Biochemist: The target is the flagellar brake protein YcgR from Thauera aminoaromatica: MAELSTPSPASPAPLDGGRGDELEKFTLRGARQILQLLQDLITHRGLITAHTGGGHSFMTAVLKVDEERGRVVLDPSPDPQANRRALAAPRLTCVTQLDGIRIQFPLVGLGEGQDKGRPALFAPLPAEMLRLQRREFYRLQVPLAHELSCLLKAEDLARKPVEVSARVIDIGAGGVAVVVPTGAAEFVIGGTLPACRLALPDGEPIELDLEVRNLNRQTQRNGTEQLRVGLRFAALPRAADTRIQRYIFKTERALNAKARGGL

The starting nanobody, numbered sequentially along its chain, is: DVQLVESGGGLVQAGGSLRLSCAASGFTFSSYAMYWGRQAPGKGREWVSGINWGGGSTAYASSVKGRFTISRDNAKNTLYLQMNNLKPEDTALYYCAKQDYESGEFPYWGQGTQVTVSS

Predicted complex (target, then binder):
């Protein structure tokens, strides 16, 4: 397991001229968010590496969350020495993964006790949890039959305004990826495309501002060249967010039903 | 695997020039936008410049605009940064970067090349 002390504020830095404190966007501090994430770890039976300092660690798991008492219950080690080191440590640095996303959180004030007559370790709920997601949000691969599009207000090579209708290939709560023909418009990483329009099947297009996050040139099987543009939603209104999330949820359910029927 | 190897750094007097190179391998270089970043001692990483896959569009941090020029040679899988009129504030470890398409983050960085600008 990678060392836990290294992710202080330098990593990962945005290349759009941002500050060195980008870990803040991956840090959960809301009580409801923390409880939900801990519950997800319980549900998925996630194994946790708990670091006690001095290069020592042990494997544990969250057994339950006691919301009423504001504490988390951990599985003790079968090694008594590991338990003694954990109880003596000023803090326990817990590291795990959930669906490929690195989760890290501190526990302080660890104590020993029993849960339903079985030995257990207890700590107050963490004040924060770090969730290092490679994507800000899950990304749905858009079925071709849905023909989702986004009207981009961009510039051509001569810096003249151009509108490009781009096919949406994936969508998540934080953004979309689209494809455009090579040369249809010029895009700059970090650039903002104001007043674009995302067309969802269930109503009027959503007007939103997009930030260009990545660009990839692709050659299709038929020799056609296209540009894949990764776009982040800037300041997404709540109503628009709700419509996007409903689309993702509904489409995922439909795709999962077909996959199960086929297997 | 993605590999990015920077070179061309060194010690230079203020007002001088350096040209950095980044040799790329392990991916289709001509299909990706590329970036230069830097990290001064005790500071976080700072974005310096970016260039689209074809080289036709560039962007610069305000602190270097007009002094630095990013370019690329897709036939040689090489990214360049021409740095002119260097200032002591430009002293940093310079690295090139490839954005992870799926995450939008910059997890692929070279080892870096040190640039030191003396007063």
């Amino acid at each position: 397991m990678a060392e836990l002390s290294t992710p202080s504020p330098a990593s990962p830095a945005p290349l759009d001229g941002g500050r060195g404190d980008e870990l803040e966007k991956f840090t959960l501090r809301g009580a409801r968010q923390i409880l939900q994430l801990l519950q997800d770890l319980i549900t998925h039976r996630g194994l946790i590496t708990a670091h006690t300092g001095g290069g020592h660690s042990f494997m544990t798991a969250v057994l339950k969350v006691d919301e009423e008492r504001g504490r988390v219950v951990l599985d003790p080690s079968p090694d008594p020495q590991a338990n003694r080191r954990a109880l003596a440590a000023p803090r326990l640095t817990c590291v795990t993964q959930l669906d490929g996303i690195r989760i890290q959180f501190p526990l302080v004030g660890l104590g020993e006790g029993q849960d339903k007559g079985r030995p257990a370790l207890f700590a107050p709920l963490p004040a924060e949890m770090l969730r290092l997601q490679r994507r800000e949000f899950y990304r749905l691969q858009v079925p071709l039959a849905h023909e989702l599009s986004c009207l981009l207000k961009a510039e051509d090579l001569a810096r003249k305004p151009v509108e490009v209708s781009a096919r949406v290939i994936d969508i998540g709560a934080g953004g979309v990826a689209v494809v455009v023909p090579t040369g249809a418009a010029e895009f700059v990483i970090g650039g903002t495309l104001p007043a674009c329009r995302l067309a969802l099947p269930d109503g009027e297009p959503i007007e939103l501002d997009l930030e260009v996050r990545n660009l990839n040139r692709q050659t299709q099987r038929n020799g056609t060249e296209q540009l894949r543009v990764g776009l982040r939603f800037a300041a997404l209104p709540r109503a628009a967010d709700t419509r996007i999330q409903r689309y993702i949820f509904k489409t995922e359910r439909a795709l999962n039903a077909k996959a199960r029927g086929g297997l | 695997d993605v590999q990015l190897v920077e070179s061309g750094g060194g010690l230079v007097q203020a007002g001088g020039s350096l040209r950095l190179s980044c040799a790329a391998s392990g991916f289709t270089f001509s299909s990706y936008a590329m970036y230069w970043g830097r990290q001064a001692p005790g500071k976080g990483r700072e974005w310096v410049s970016g260039i689209n896959w074809g080289g036709g569009s560039t962007a610069y941090a305000s602190s270097v605009k007009g002094r630095f020029t990013i370019s690329r040679d897709n036939a040689k899988n090489t990214l360049y940064l021409q740095m002119n009129n260097l200032k002591p504030e430009d002293t940093a470890l310079y690295y090139c970067a490839k954005q992870d398409y799926e995450s939008g983050e910059f997890p692929y960085w070279g080892q870096g090349t040190q640039v030191t600008v003396s007063s």

Structural biologist: All the structures and binding changes here are computed predictions, not measurements.

Biochemist: What does S30Y+G56H, in CDR1 and CDR2, do?

Structural biologist: Predicted binding stays just as poor. The nanobody cannot be placed reliably on YcgR with or without these larger side chains, so the starting design remains the parent sequence.

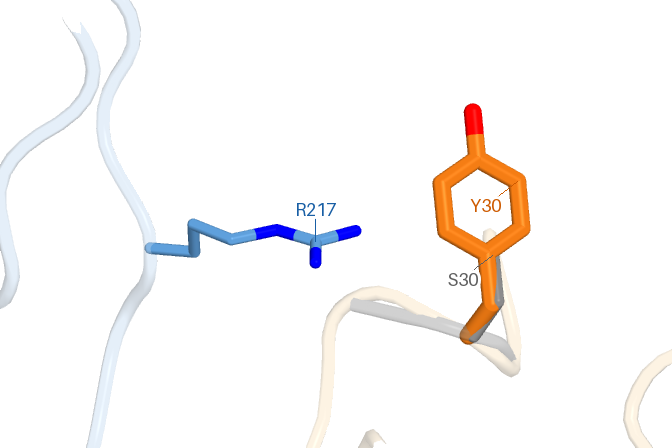
S30Y near target Arg217, with the old binder overlaid on the new pose, the old side chain gray, the new one orange and target residues blue. Dashes in these pictures mark polar contacts in a single prediction; the text follows the consensus of the predictions, so the two can differ.

Biochemist: And S103W+F106M, in CDR3?

Structural biologist: It is expected to neither help nor hurt. Adding one aromatic side chain and removing another still gives no dependable pose, so neither mutation is kept.

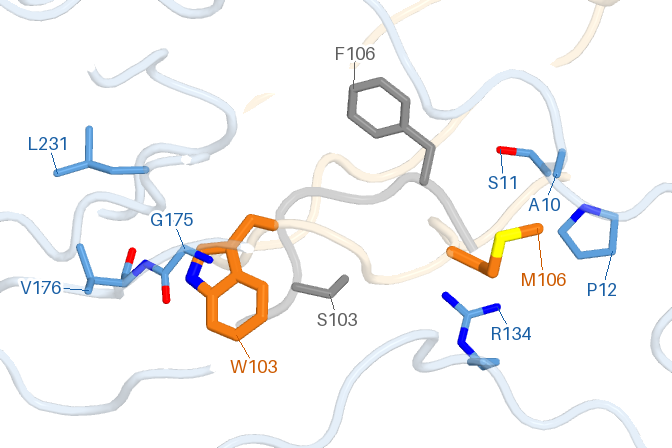
S103W+F106M overlaid, with target residues including Pro12, Arg134 and Val176.

Biochemist: What about N52S+G56T, both in CDR2?

Structural biologist: Predicted affinity increases greatly, and this becomes the parent sequence. A credible pose appears, with binder Ser52 and Thr56 both hydrogen-bonding to target Glu186. Thr56 also bonds to it through the backbone and rests against target Leu157 and Arg159. Small hydroxyl side chains suit a carboxylate, which may explain the gain, though neither mutation is tested alone.

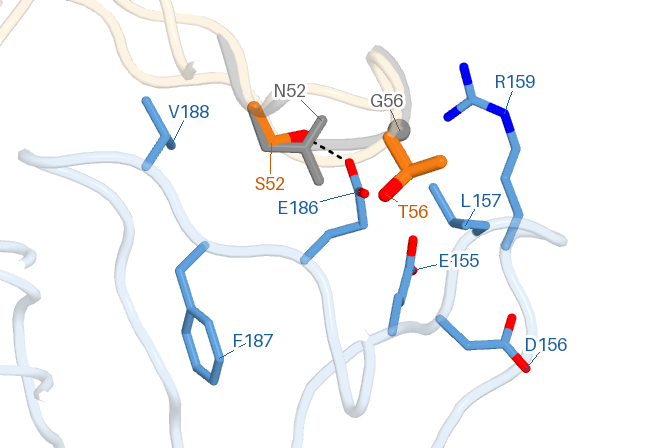
N52S+G56T overlaid, with target residues including Leu157, Arg159 and Glu186.

Biochemist: How does Y32T+A33V+G104S+P107T, across CDR1 and CDR3, fare?

Structural biologist: It is predicted to impair binding severely, and is dropped. The pose becomes uncertain, although the original residues only graze the target: Tyr32 at Arg217, Ala33 at Phe187 and Val188, Gly104 at Asn216, and Pro107 at Pro9. Such light contacts don't explain the loss. Replacing glycine and proline might reshape CDR3.

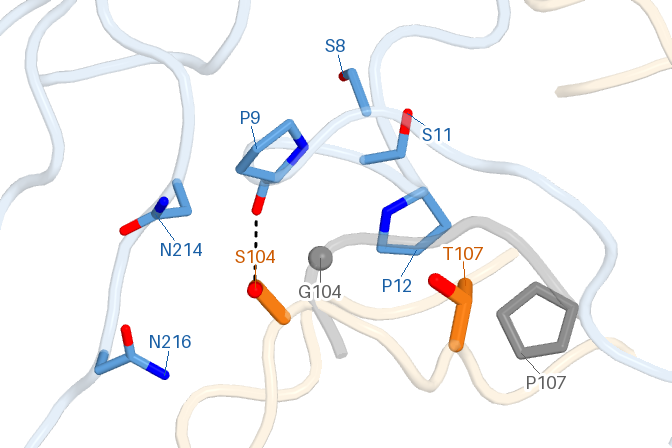
G104S+P107T, with target residues including Pro9, Asn214 and Asn216.

Biochemist: What happens with S31D+G55D+Q99I+F106S, spanning all three CDRs?

Structural biologist: Predicted affinity decreases sharply, so the parent sequence stays. In the parent, the binder's backbone bonds to target Arg217 at Ser31, and to target Arg159 and Glu186 at Gly55. Binder Gln99 bonds to the backbone of target Leu215, while Phe106 lies against target Pro14 and Ile189. The variant has no reliable pose. Isoleucine cannot make glutamine's bond, serine lacks the ring, and Asp55 could repel Glu186, so any of these may contribute.

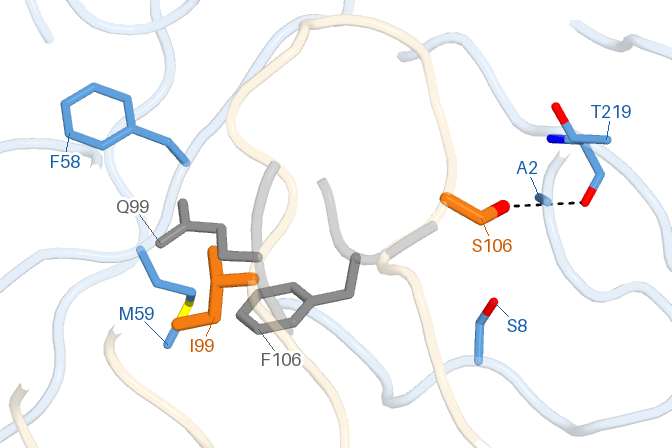
Q99I+F106S overlaid, with target residues including Phe58, Met59 and Thr219.

Biochemist: And W53S+T56G in CDR2, together with S103W+E105S in CDR3?

Structural biologist: That combination is expected to help, and all four mutations carry forward. The pose shifts and CDR2 gives up contact. Binder Trp53 lay against target Glu186, Phe187 and Leu227, whereas Ser53 just brushes Glu186. Binder Gly56 loses threonine's side-chain contacts but keeps the backbone bond to Glu186, so threonine is dispensable here.

In CDR3, Ser103 only skimmed target His51 and Asn216, but Trp103 settles against target Gln97 and Arg102. Binder position 105 trades a faint contact with target Gln104 for one with Ile189. An indole pairs well with arginine, so Trp103 plausibly contributes, but its effect isn't isolated.

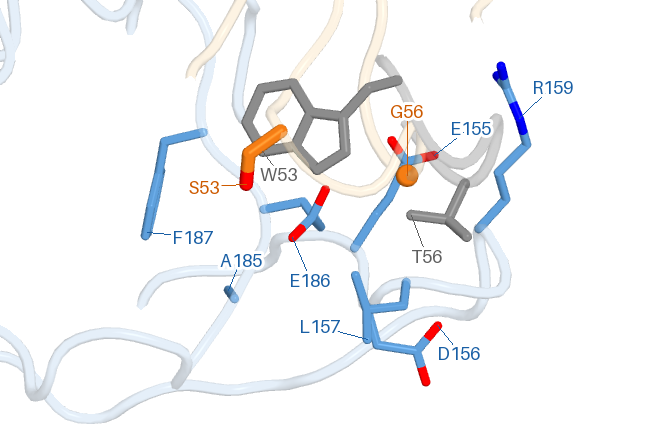
W53S+T56G, with target residues including Leu157, Arg159, Glu186 and Phe187.

Biochemist: What does S105T+P107D+Y108S do in CDR3?

Structural biologist: Predicted affinity hardly moves, and the parent sequence stands. In a shifted pose, binder Thr105 meets target Pro14 and Asp107 meets target Gly54, replacing faint contacts, while framework Arg45 reaches target Thr6 and Pro7. However, binder position 108 loses target His51, and Trp103 loses target Arg102. The gains and losses may cancel.

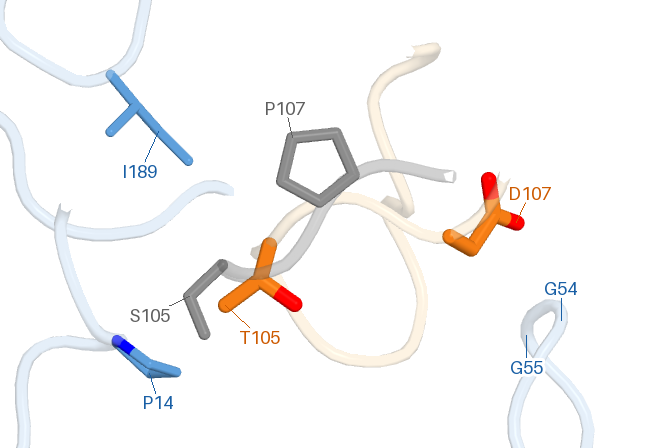
S105T+P107D overlaid, with target Pro14, Gly54, Gly55 and Ile189.

Biochemist: How about Q99T+S105T, in the same loop?

Structural biologist: This is expected to hurt badly, and isn't kept. The nanobody adopts a different pose, with Thr105 bonding to target Arg102 and touching Gln104. Binder Gln99 sat against target Leu215, but the shorter Thr99 finds no consistent partner. Since S105T is tolerated in the previous variant, I suspect the loss of Gln99, though the accompanying mutations differ.

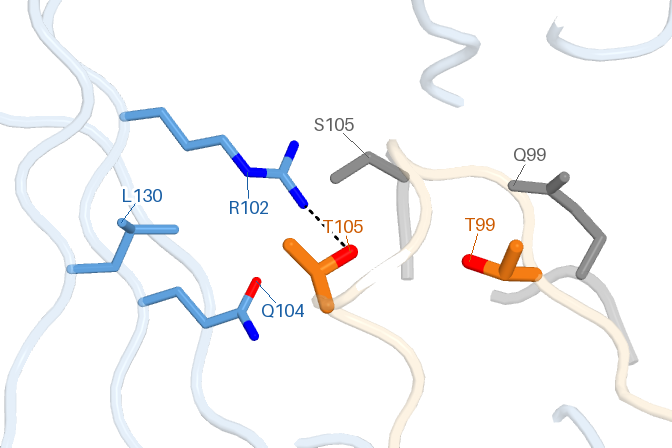
Q99T+S105T overlaid, with target Arg102, Gln104 and Leu130.

Biochemist: And S105Y+P107S, also in CDR3?

Structural biologist: The pair is predicted to improve binding, giving a new parent sequence. Binder Ser105 only grazed target Ile189, whereas Tyr105 lies against target Arg134. Position 107 remains peripheral, moving from target Ala13 and Pro14 to Leu15, Asp16 and Gly17. As the pose shifts, binder Gln99 regains its bond to the backbone of target Leu215, and Trp103 reaches target Leu132. A ring against arginine is a plausible benefit, but removing proline may also let the loop settle.

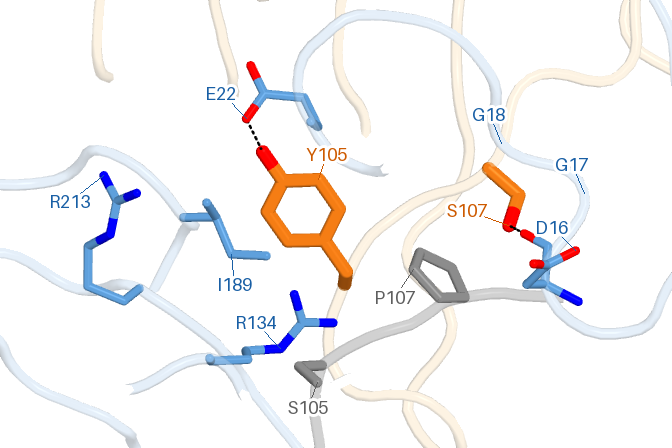
S105Y+P107S, with target residues including Asp16, Gly17, Arg134 and Ile189.

Biochemist: What does G55Y do in CDR2?

Structural biologist: It leaves predicted binding about the same and isn't adopted. Binder position 55 keeps its backbone bond to target Arg159, but both it and Gly56 lose theirs to target Glu186. New contacts from binder Asp1 to target Gly54, Gly55 and His56 may compensate.

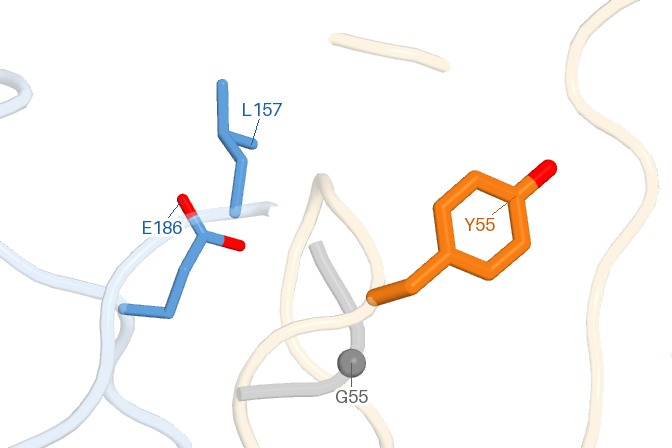
G55Y, with target Leu157 and Glu186.

Biochemist: And Y101Q, in CDR3?

Structural biologist: Predicted affinity decreases steeply, so tyrosine stays. Binder Tyr101 nestles against target Leu215, Asn216, Arg217 and Leu227, and pairs backbone to backbone with Arg217. With glutamine, no trustworthy pose remains. Glutamine could make the same backbone bond, so the ring's broad packing surface is probably what matters.

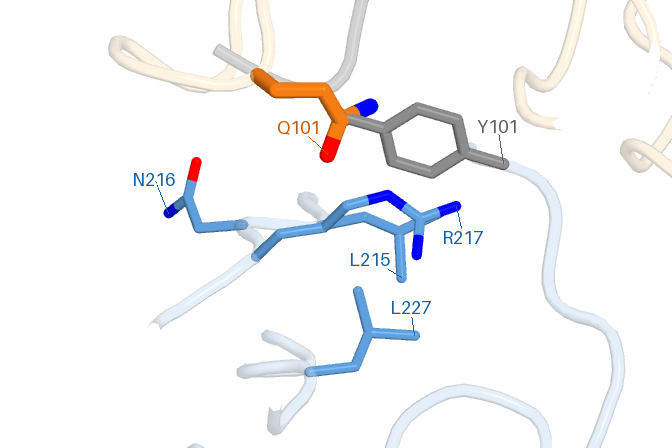
Y101Q, with target Leu215, Asn216, Arg217 and Leu227.

Biochemist: What about Y105D+S107P, further along that loop?

Structural biologist: It is predicted to impair binding, and the parent sequence is retained. Binder Asp105 only brushes target Arg134 and Ile189, and Pro107 has no stable contact. The pose shifts, Gln99 loses its bond to target Leu215, and Trp103 exchanges target Leu132 for Gln97. An opposite charge near Arg134 apparently doesn't replace the ring, although the restored proline could share the blame.

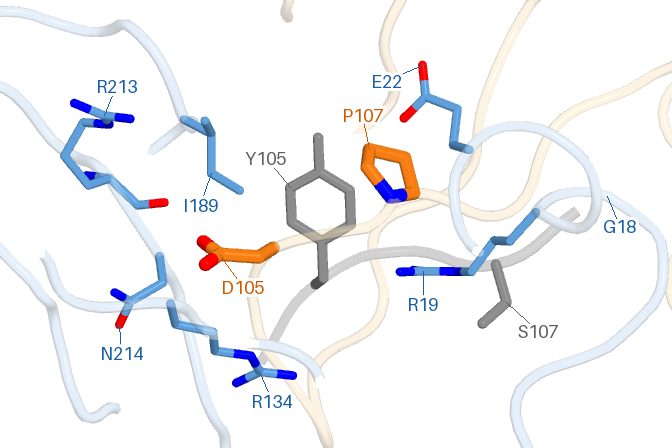
Y105D+S107P, with target residues including Arg134, Ile189 and Arg213.

Biochemist: How does E102D, in CDR3, fare?

Structural biologist: No real change in affinity is predicted, so Glu102 stays. Either binder residue bonds to target Asn216 through its own backbone, which probably explains why shortening the side chain matters little.

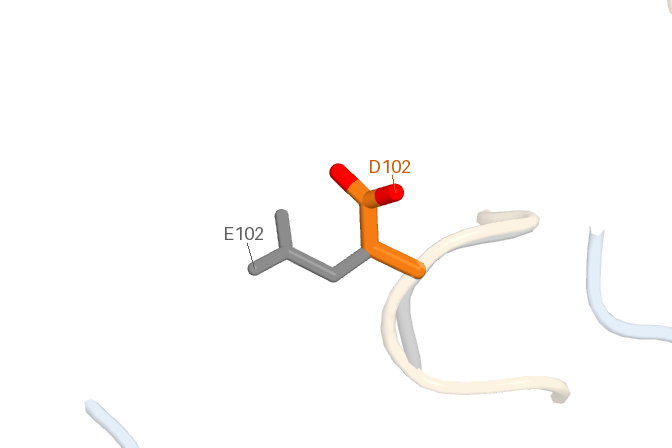
E102D overlaid, with no target residue close enough to be drawn.

Biochemist: And D100T+Y105T+S107P, again in CDR3?

Structural biologist: These mutations are expected to hurt greatly, and are dropped. The nanobody sits differently, and none of the three new residues holds a steady contact. Binder Tyr105 had engaged target Arg134, while Asp100 only skimmed target Leu215 and Ser107 was peripheral. Losing the ring or changing the loop's shape could be responsible.

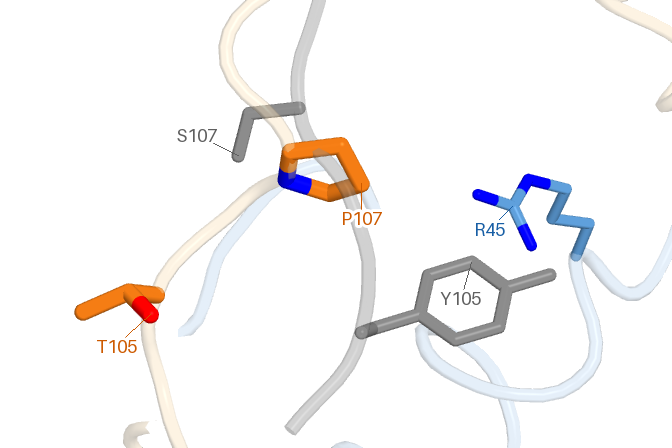
Y105T+S107P overlaid, with target Arg45.

Biochemist: Which design comes out best overall?

Structural biologist: The parent sequence established by S105Y+P107S, with predicted binding far better than at the start. Its net mutations are N52S+W53S+S103W+E105Y+P107S: DVQLVESGGGLVQAGGSLRLSCAASGFTFSSYAMYWGRQAPGKGREWVSGISSGGGSTAYASSVKGRFTISRDNAKNTLYLQMNNLKPEDTALYYCAKQDYEWGYFSYWGQGTQVTVSS

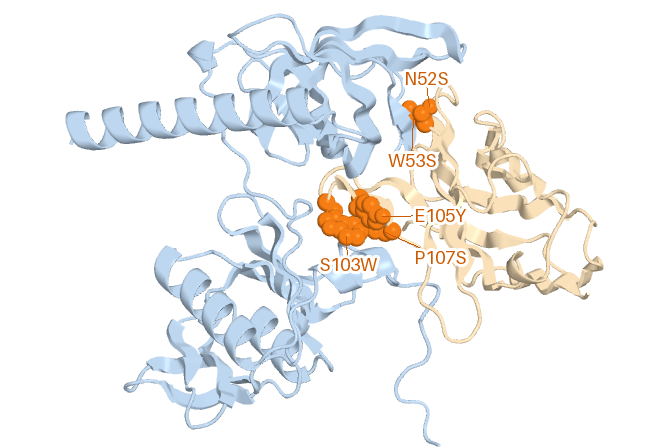
The whole final complex, with the target pale blue, the binder pale orange and side chains that differ from the start as orange spheres.

Biochemist: So what does this target want from a binder?

Structural biologist: The predictions favor a CDR3 running along the target strand from Leu215 to Arg217. Aromatic binder Tyr101 has the clearest support, joined by the Gln99 amide and backbone bonds from Glu102, Gly104 and CDR1 Ser31. They also favor further binder rings: Trp103 against target Asp16, Arg102 and Leu132, Tyr105 against target Arg134, and Phe106 against target Ile189, though these are only changed in combinations.

In CDR2, they favor small residues around target Glu186, with a hydroxyl at binder position 52 and backbone bonds from Gly54 through Gly56, although tyrosine is tolerated at 55. Binder Ser57 bonds to target Glu155, while binder Tyr35, Trp47 and Ala59 cover target Val188 through Gly190.

The predictions argue against losing the ring at binder position 101. Less certainly, they disfavor replacing Gln99, putting an acid at 55, or trading Tyr105 for a small polar residue while restoring Pro107.